Binder substitutions against the transcriptional regulator KdgR

The target was the transcriptional regulator KdgR from Gammaproteobacteria.

Target sequence: MANADLDKQPDSVSSVLKVFGILQALGDEREIGITELSQRVMMSKSTVYRFLQTMKSLGYVSQEGESEKYSLTLKLFELGAKSLQNVDLIRSADIQMRELSNQDA

Starting binder sequence: SSKIVAALDELAEAFINNKGIGTVIKIANKVRDAIVEEYGPGASKELIIKIGAKWVKKRSKETSSPEIIEKYENAVRFFIVILELN

In silico complex, binder last:
């Protein structure tokens, strides 16, 4: 056995898996409603809703206008862009954005 | 041009307000259309980067918020990435 823990411990890994499952389902669609999303990730609507509200408060998920459907924001792109700063095209853009003076080009 | 600037402003606002990807892509298409209208299809990558950089510089003078400035920069980075994927 991997460990001697006799109690069923809370599994924070399970919550992380659920978050990424929801993110992947949102990534597969431009927008998705709560009913379809809950079916895809095999979770109750109430549980999915709670994850979505947290993700929304953190800025990773959006419900736009009067639509009840959910979509990803570009906050994940912003996180990934930090790791792409050494890609030639992104680095060239970053250099030009930083090197321009206020005296005009 | 004023069309390119207006579309870039709209793109940045979508980043600031955490708009969904569908909305952001529509606005990125407006930026592309505005560039094509002014410079024709096939504007060089170097020209597009310069347009974005000048716009960021101009808008960055209007705020002291590092967070807002980063949103402007990310809008340009996103637009450049979208052009590479297409």
């Amino acid at each position: 056995m991997a460990n001697a823990d006799l109690d069923k411990q809370p599994d924070s890994v399970s919550s992380v898996l659920k978050v990424f499952g929801i993110l992947q389902a949102l990534g597969d669609e431009r927008e998705i409603g709560i009913t379809e999303l809950s079916q895809r990730v095999m979770m109750s609507k109430s549980t999915v809703y709670r994850f979505l509200q947290t993700m929304k408060s953190l800025g990773y998920v959006s419900q736009e206008g009067e639509s009840e459907k959910y979509s990803l924001t570009l906050k994940l792109f912003e996180l990934g862009a930090k790791s792409l700063q050494n890609v030639d095209l992104i680095r060239s853009a970053d250099i030009q954005m930083r090197e321009l003076s206020n005296q005009d080009a | 041009s004023s069309k390119i600037v207006a579309a870039l402003d709209e793109l940045a606002e979508a980043f600031i307000n955490n708009k969904g990807i569908g909305t952001v892509i529509k606005i990125a298409n407006k930026v592309r259309d505005a560039i094509v209208e002014e410079y024709g299809p096939g504007a060089s990558k170097e020209l597009i980067i310069k347009i974005g950089a000048k716009w960021v510089k101009k808008r960055s003078k209007e705020t002291s918020s590092p967070e807002i400035i980063e949103k402007y920069e990310n809008a340009v980075r996103f637009f450049i990435v979208i052009l590479e994927l297409n």

All structures, and all gains, losses and ties in binding, were computed estimates rather than measurements.

The first mutant, I49K/E70Q/K71Q, altered helices 3 and 4 of the starting binder, which could not be placed reliably on the target and so had no known contacts. With these substitutions, predicted binding came out weaker than for the parent sequence. The mutant could not be placed either, leaving the loss unexplained.

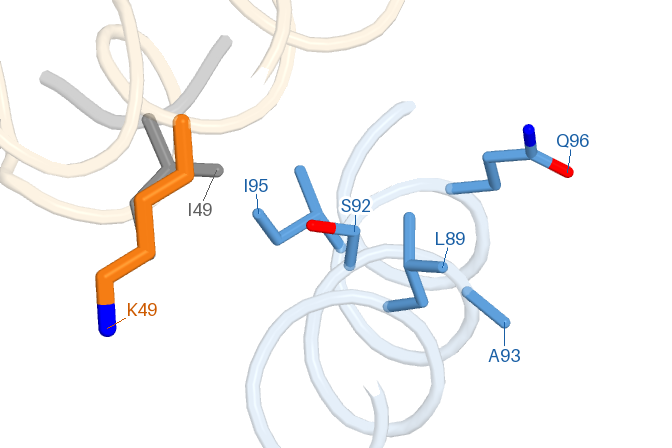
I49K near target L89, A93 and Q96, with the old side chain gray, the new one orange and target residues blue. Dashes in these pictures mark polar contacts in a single prediction; the text counts only contacts that most of the models share.

G20S/I21V/E73I changed a loop, helix 2 and helix 4 of the same binder. The computed verdict was essentially unchanged binding, and the parent sequence stayed. The mutant did adopt a defined position: S20 hydrogen-bonded to target E64, V21 paired its backbone with that of target L72, and I73 lay against target M97 and R98. These contacts brought no evident advantage.

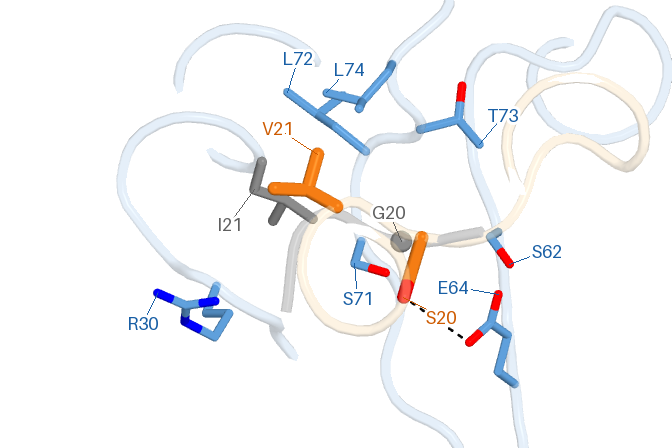
G20S and I21V beside target E64, L72, T73 and L74.

T23H/V24M/I25Q replaced consecutive helix 2 residues whose contacts were unknown. Assessed against the target, the mutant was predicted to bind about as strongly as the parent sequence, which was retained. Its placement remained too uncertain to interpret.

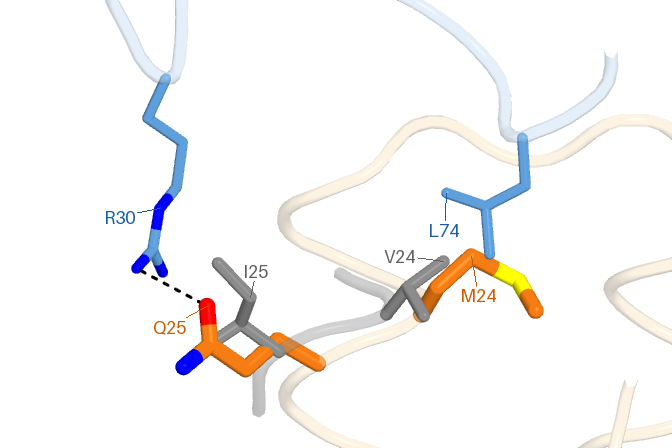
V24M and I25Q with target R30 and L74.

G20T/K26D/K57M changed the loop, helix 2 and helix 3 of the still unplaced binder. With this set, modelled binding came out stronger, and the mutant became the parent sequence. T20 hydrogen-bonded to target E64 and packed against it and S71, D26 formed a salt bridge with target R30, and M57 met target L100, S101 and D104. Anchoring the loop and replacing a positive charge near an arginine were both plausible benefits, though the substitutions came together.

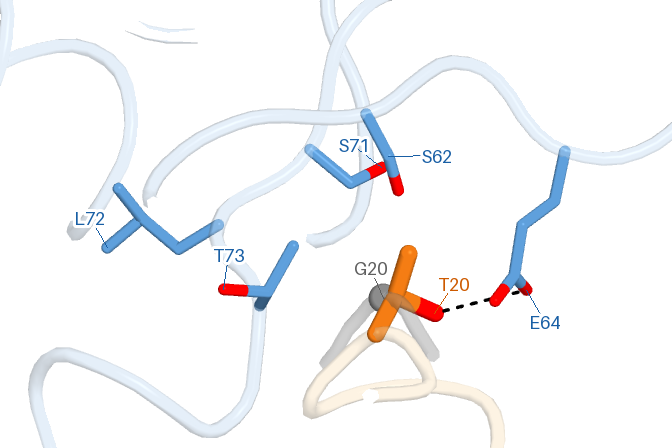
G20T among target S62, E64 and S71.

T20S removed a methyl group from the loop threonine that contacted target E64 and S71. The predicted verdict was reduced binding. No dependable docking remained. Since serine kept the hydroxyl, threonine's branch probably helped in this background, through packing or by stiffening the loop.

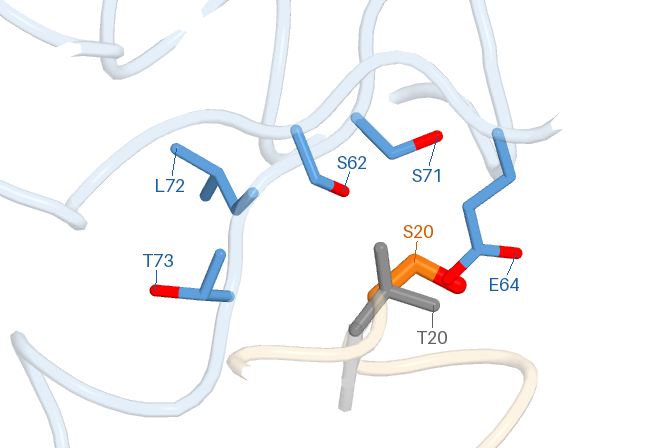
T20S with target S62, E64 and S71.

A6E/T20S/E84L combined that loop substitution with changes to A6 in helix 1, which had no lasting target contact, and E84 in helix 4, which rested on target L89. The mutant was expected to bind the target less strongly than the parent sequence. Its position was unresolved, and T20S alone could have accounted for the decline.

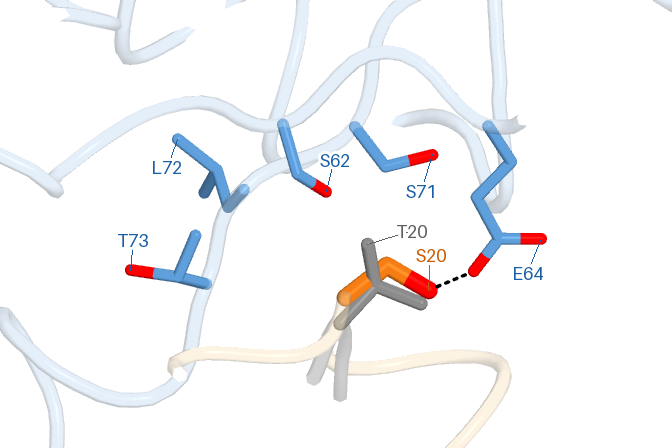
The T20S substitution of A6E/T20S/E84L, near target E64 and S71.

I80L reshaped a helix 4 side chain lying against target L89 and A93. With leucine, predicted binding came out about equal, and the parent sequence was kept. L80 only grazed the same residues, suggesting that close packing there mattered little.

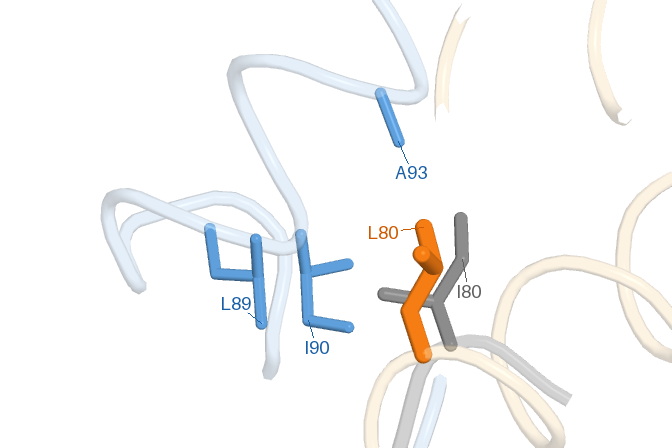
I80L facing target L89, I90 and A93.

K19V/F78W changed loop residue K19, whose backbone hydrogen-bonded to that of target L74, and helix 4 residue F78, which sat against target L74 and F77. The modelled verdict was reduced binding, with no trustworthy arrangement of the complex. Tryptophan may have overfilled the hydrophobic site, or branched valine may have distorted the loop.

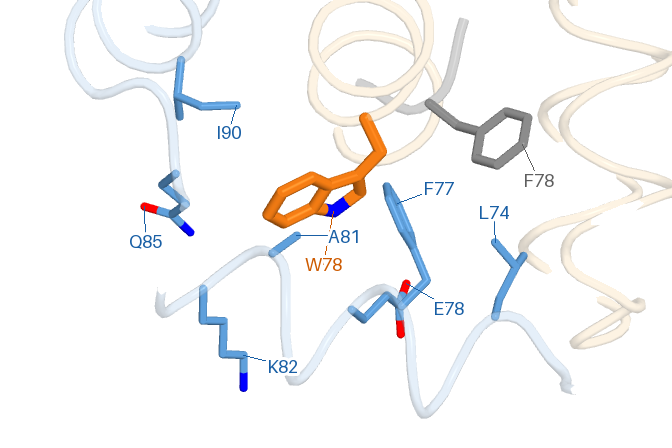
F78W near target L74, F77, E78 and A81.

F15V/I80Y shrank a helix 1 residue touching target L74, F77 and E78, and enlarged the helix 4 residue on target L89 and A93. The mutant was predicted to bind more strongly and became the parent sequence. V15 touched only target L74, while Y80 met target L89 and I90. Binder T20, K54 and M57 gained packing with target S62, M97 and D94, respectively, although binder N18 and K19 lost hydrogen bonds. Redistributing bulk may have reseated the helices, but neither substitution could be credited alone.

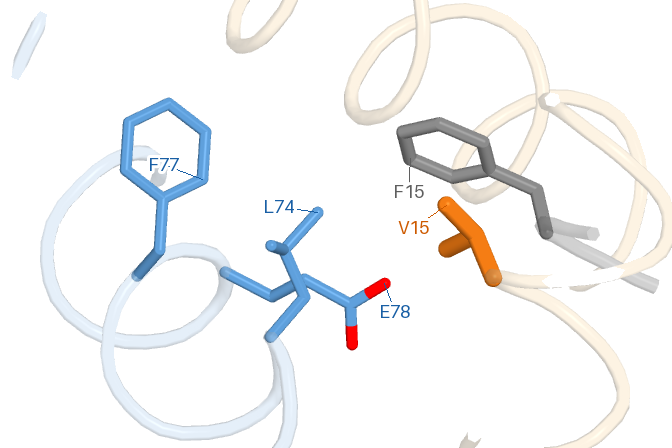
F15V opposite target L74, F77 and E78.

R77H replaced a helix 4 arginine that lay along target F77 and formed a salt bridge with target D88. With histidine, computed binding came out weaker than for the parent sequence. H77 still touched target F77 and hydrogen-bonded to target N86, but the salt bridge disappeared, as did packing by binder I49 and V76 against target L89 and I90. Arginine's reach and charge probably suited this site better.

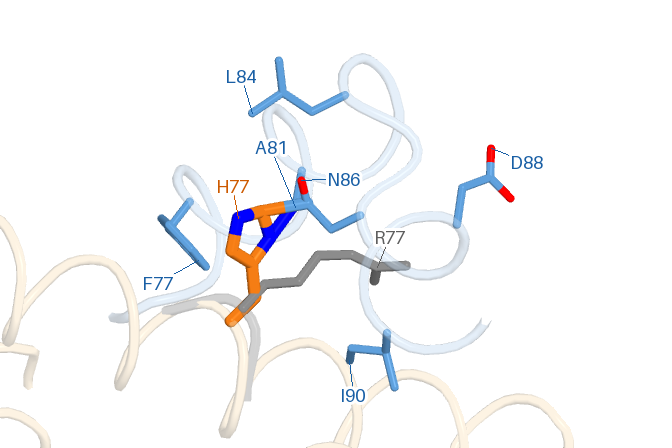
R77H with target F77, N86 and D88.

T20Q/E70Q/N74F changed the loop threonine contacting target S62, E64 and S71, along with two helix 4 residues: E70, paired with target K82, and N74, resting on target E78. The predicted verdict was greatly reduced binding, and the binder no longer had a clear position. A longer loop side chain, a lost charge pair and an aromatic ring beside a carboxylate could each have contributed.

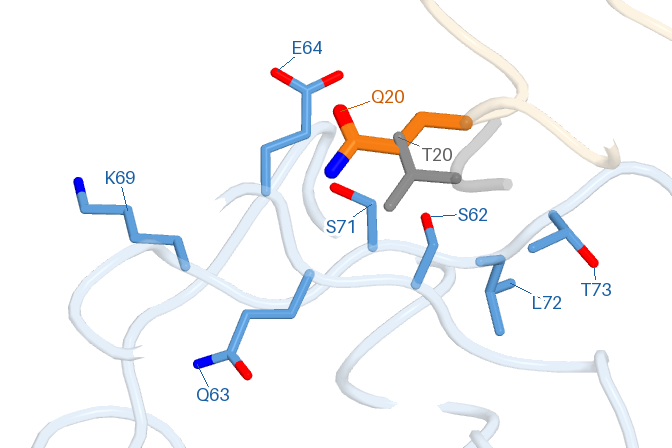
T20Q near target S62, E64 and S71.

T20S/D26K trimmed the same threonine and reversed the helix 2 charge paired with target R30. The mutant was predicted to bind about as strongly as the parent sequence, which stayed. S20 kept the hydrogen bonds to target E64 without the packing, and K26 found no stable partner. The contacts did not explain the tie, but it implied that neither the methyl group nor this salt bridge was indispensable in this background.

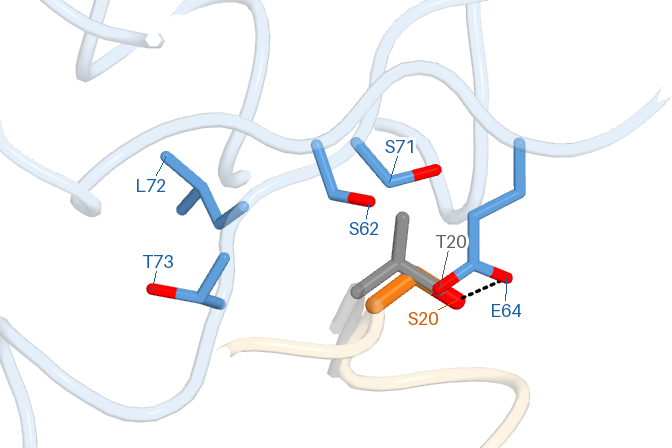
The T20S substitution of T20S/D26K, beside target S62, E64 and S71.

R77P put proline in place of the arginine contacting target F77 and D88. With it, modelled binding came out far weaker than for the parent sequence. No reliable complex emerged. Besides removing arginine's charge and reach, proline likely disturbed helix 4, since it cannot donate a backbone hydrogen bond.

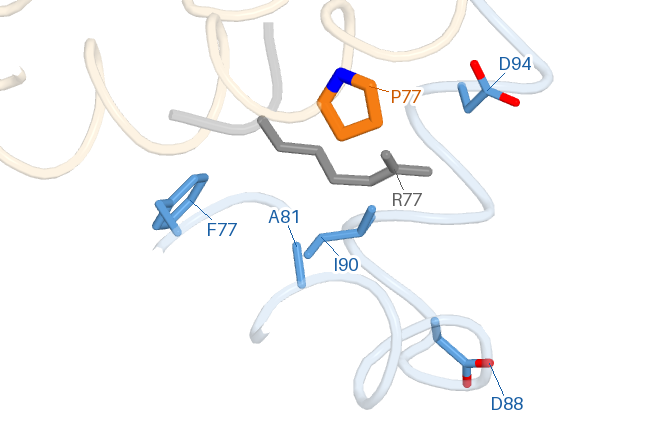
R77P with target F77, D88 and I90.

V24A shortened a helix 2 side chain resting on target L74. The computed verdict was greatly improved binding, and the mutant became the parent sequence. A24 still touched target L74, while binder N18 gained hydrogen bonds to target T73 and the G59 backbone. Binder T20, I49 and K71 lost some packing. The smaller side chain probably let the neighboring loop settle more favorably against the target.

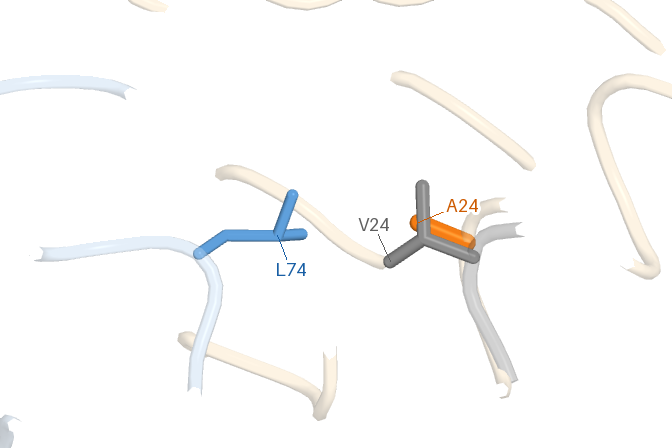
V24A next to target L74.

V15A/E70D/N74A shortened three binder side chains: V15 in helix 1 touched target E78, while in helix 4, E70 paired with target K82 and N74 hydrogen-bonded to target E78. The mutant was expected to bind far less strongly than the parent sequence. A15 merely brushed target L74, D70 kept its salt bridge but brought negative charge close to target E78, and A74 packed without hydrogen bonding. Binder N18 also lost its hydrogen bonds. Repulsion and lost polar contacts likely shared the blame.

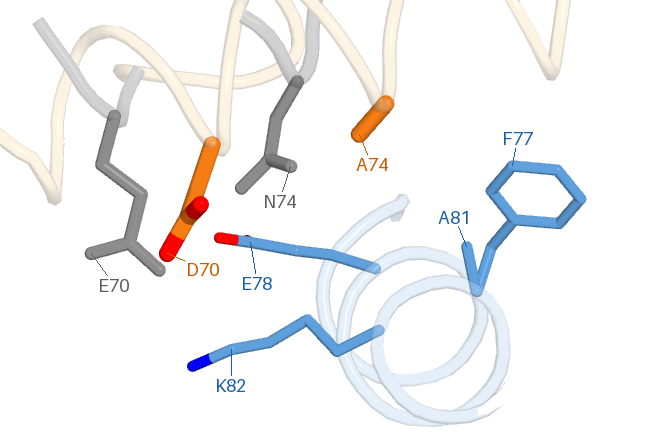
E70D and N74A near target E78 and K82.

G22T/A53W/Y80M changed G22 in helix 2, whose backbone hydrogen-bonded to target R30, A53 in helix 3, which skimmed target I90, A93 and M97, and Y80 in helix 4, by then only grazing target I90. With these substitutions, predicted binding came out weaker than for the parent sequence. T22 bonded to the backbone of target R30, W53 covered target I90, A93, D94 and M97, and M80 met target L89, while binder M57 lost contact with target D94. The added packing did not explain the decline, though crowding was possible.

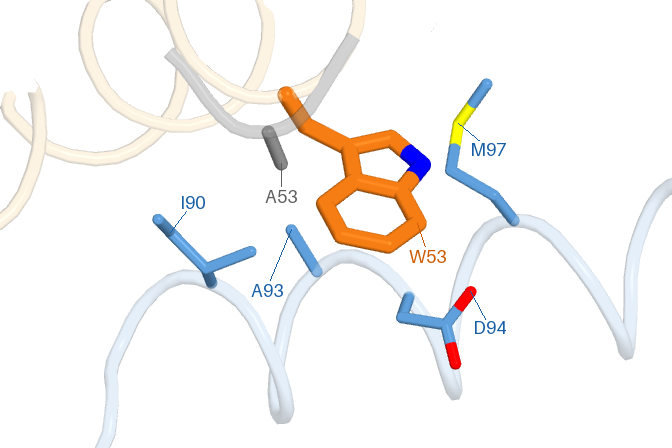
A53W against target I90, A93, D94 and M97.

The best design overall carried F15V/G20T/V24A/K26D/K57M/I80Y and was predicted to bind far more strongly than the starting binder, with a confidently modelled interface.

Final binder sequence: SSKIVAALDELAEAVINNKTIGTAIDIANKVRDAIVEEYGPGASKELIIKIGAKWVMKRSKETSSPEIIEKYENAVRFFYVILELN

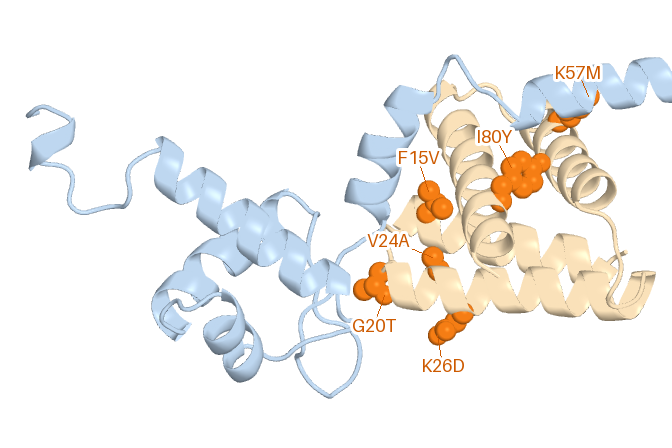
The final complex, with the target pale blue, the binder pale orange and side chains that differ from the start as orange spheres.

Taken together, the predictions favored a binder whose loop and adjoining helix 2 hydrogen-bonded closely to the target: N18 to target G59, T73 and K75, T20 and T23 to target E64, and the K19 and I21 backbones to target L74 and L72. Position 20 suited a small hydroxyl side chain, with threonine more dependable than serine. Around target L74, F77 and E78, they favored alanine at binder position 24, the clearest single gain, alongside V15 and F78, which were varied only in combinations.

On helix 4, the predictions favored E70 reaching target K82, polar N74 bonding to target E78, and arginine at 77 along target F77. Binder I49 and V76 covered target A93 and I90, while the D26 salt bridge and close packing at binder position 80 appeared less important. They disfavored histidine and especially proline at 77, as well as combinations that removed the polar side chain at 74, shortened or neutralized E70, or put tryptophan at 53 or 78.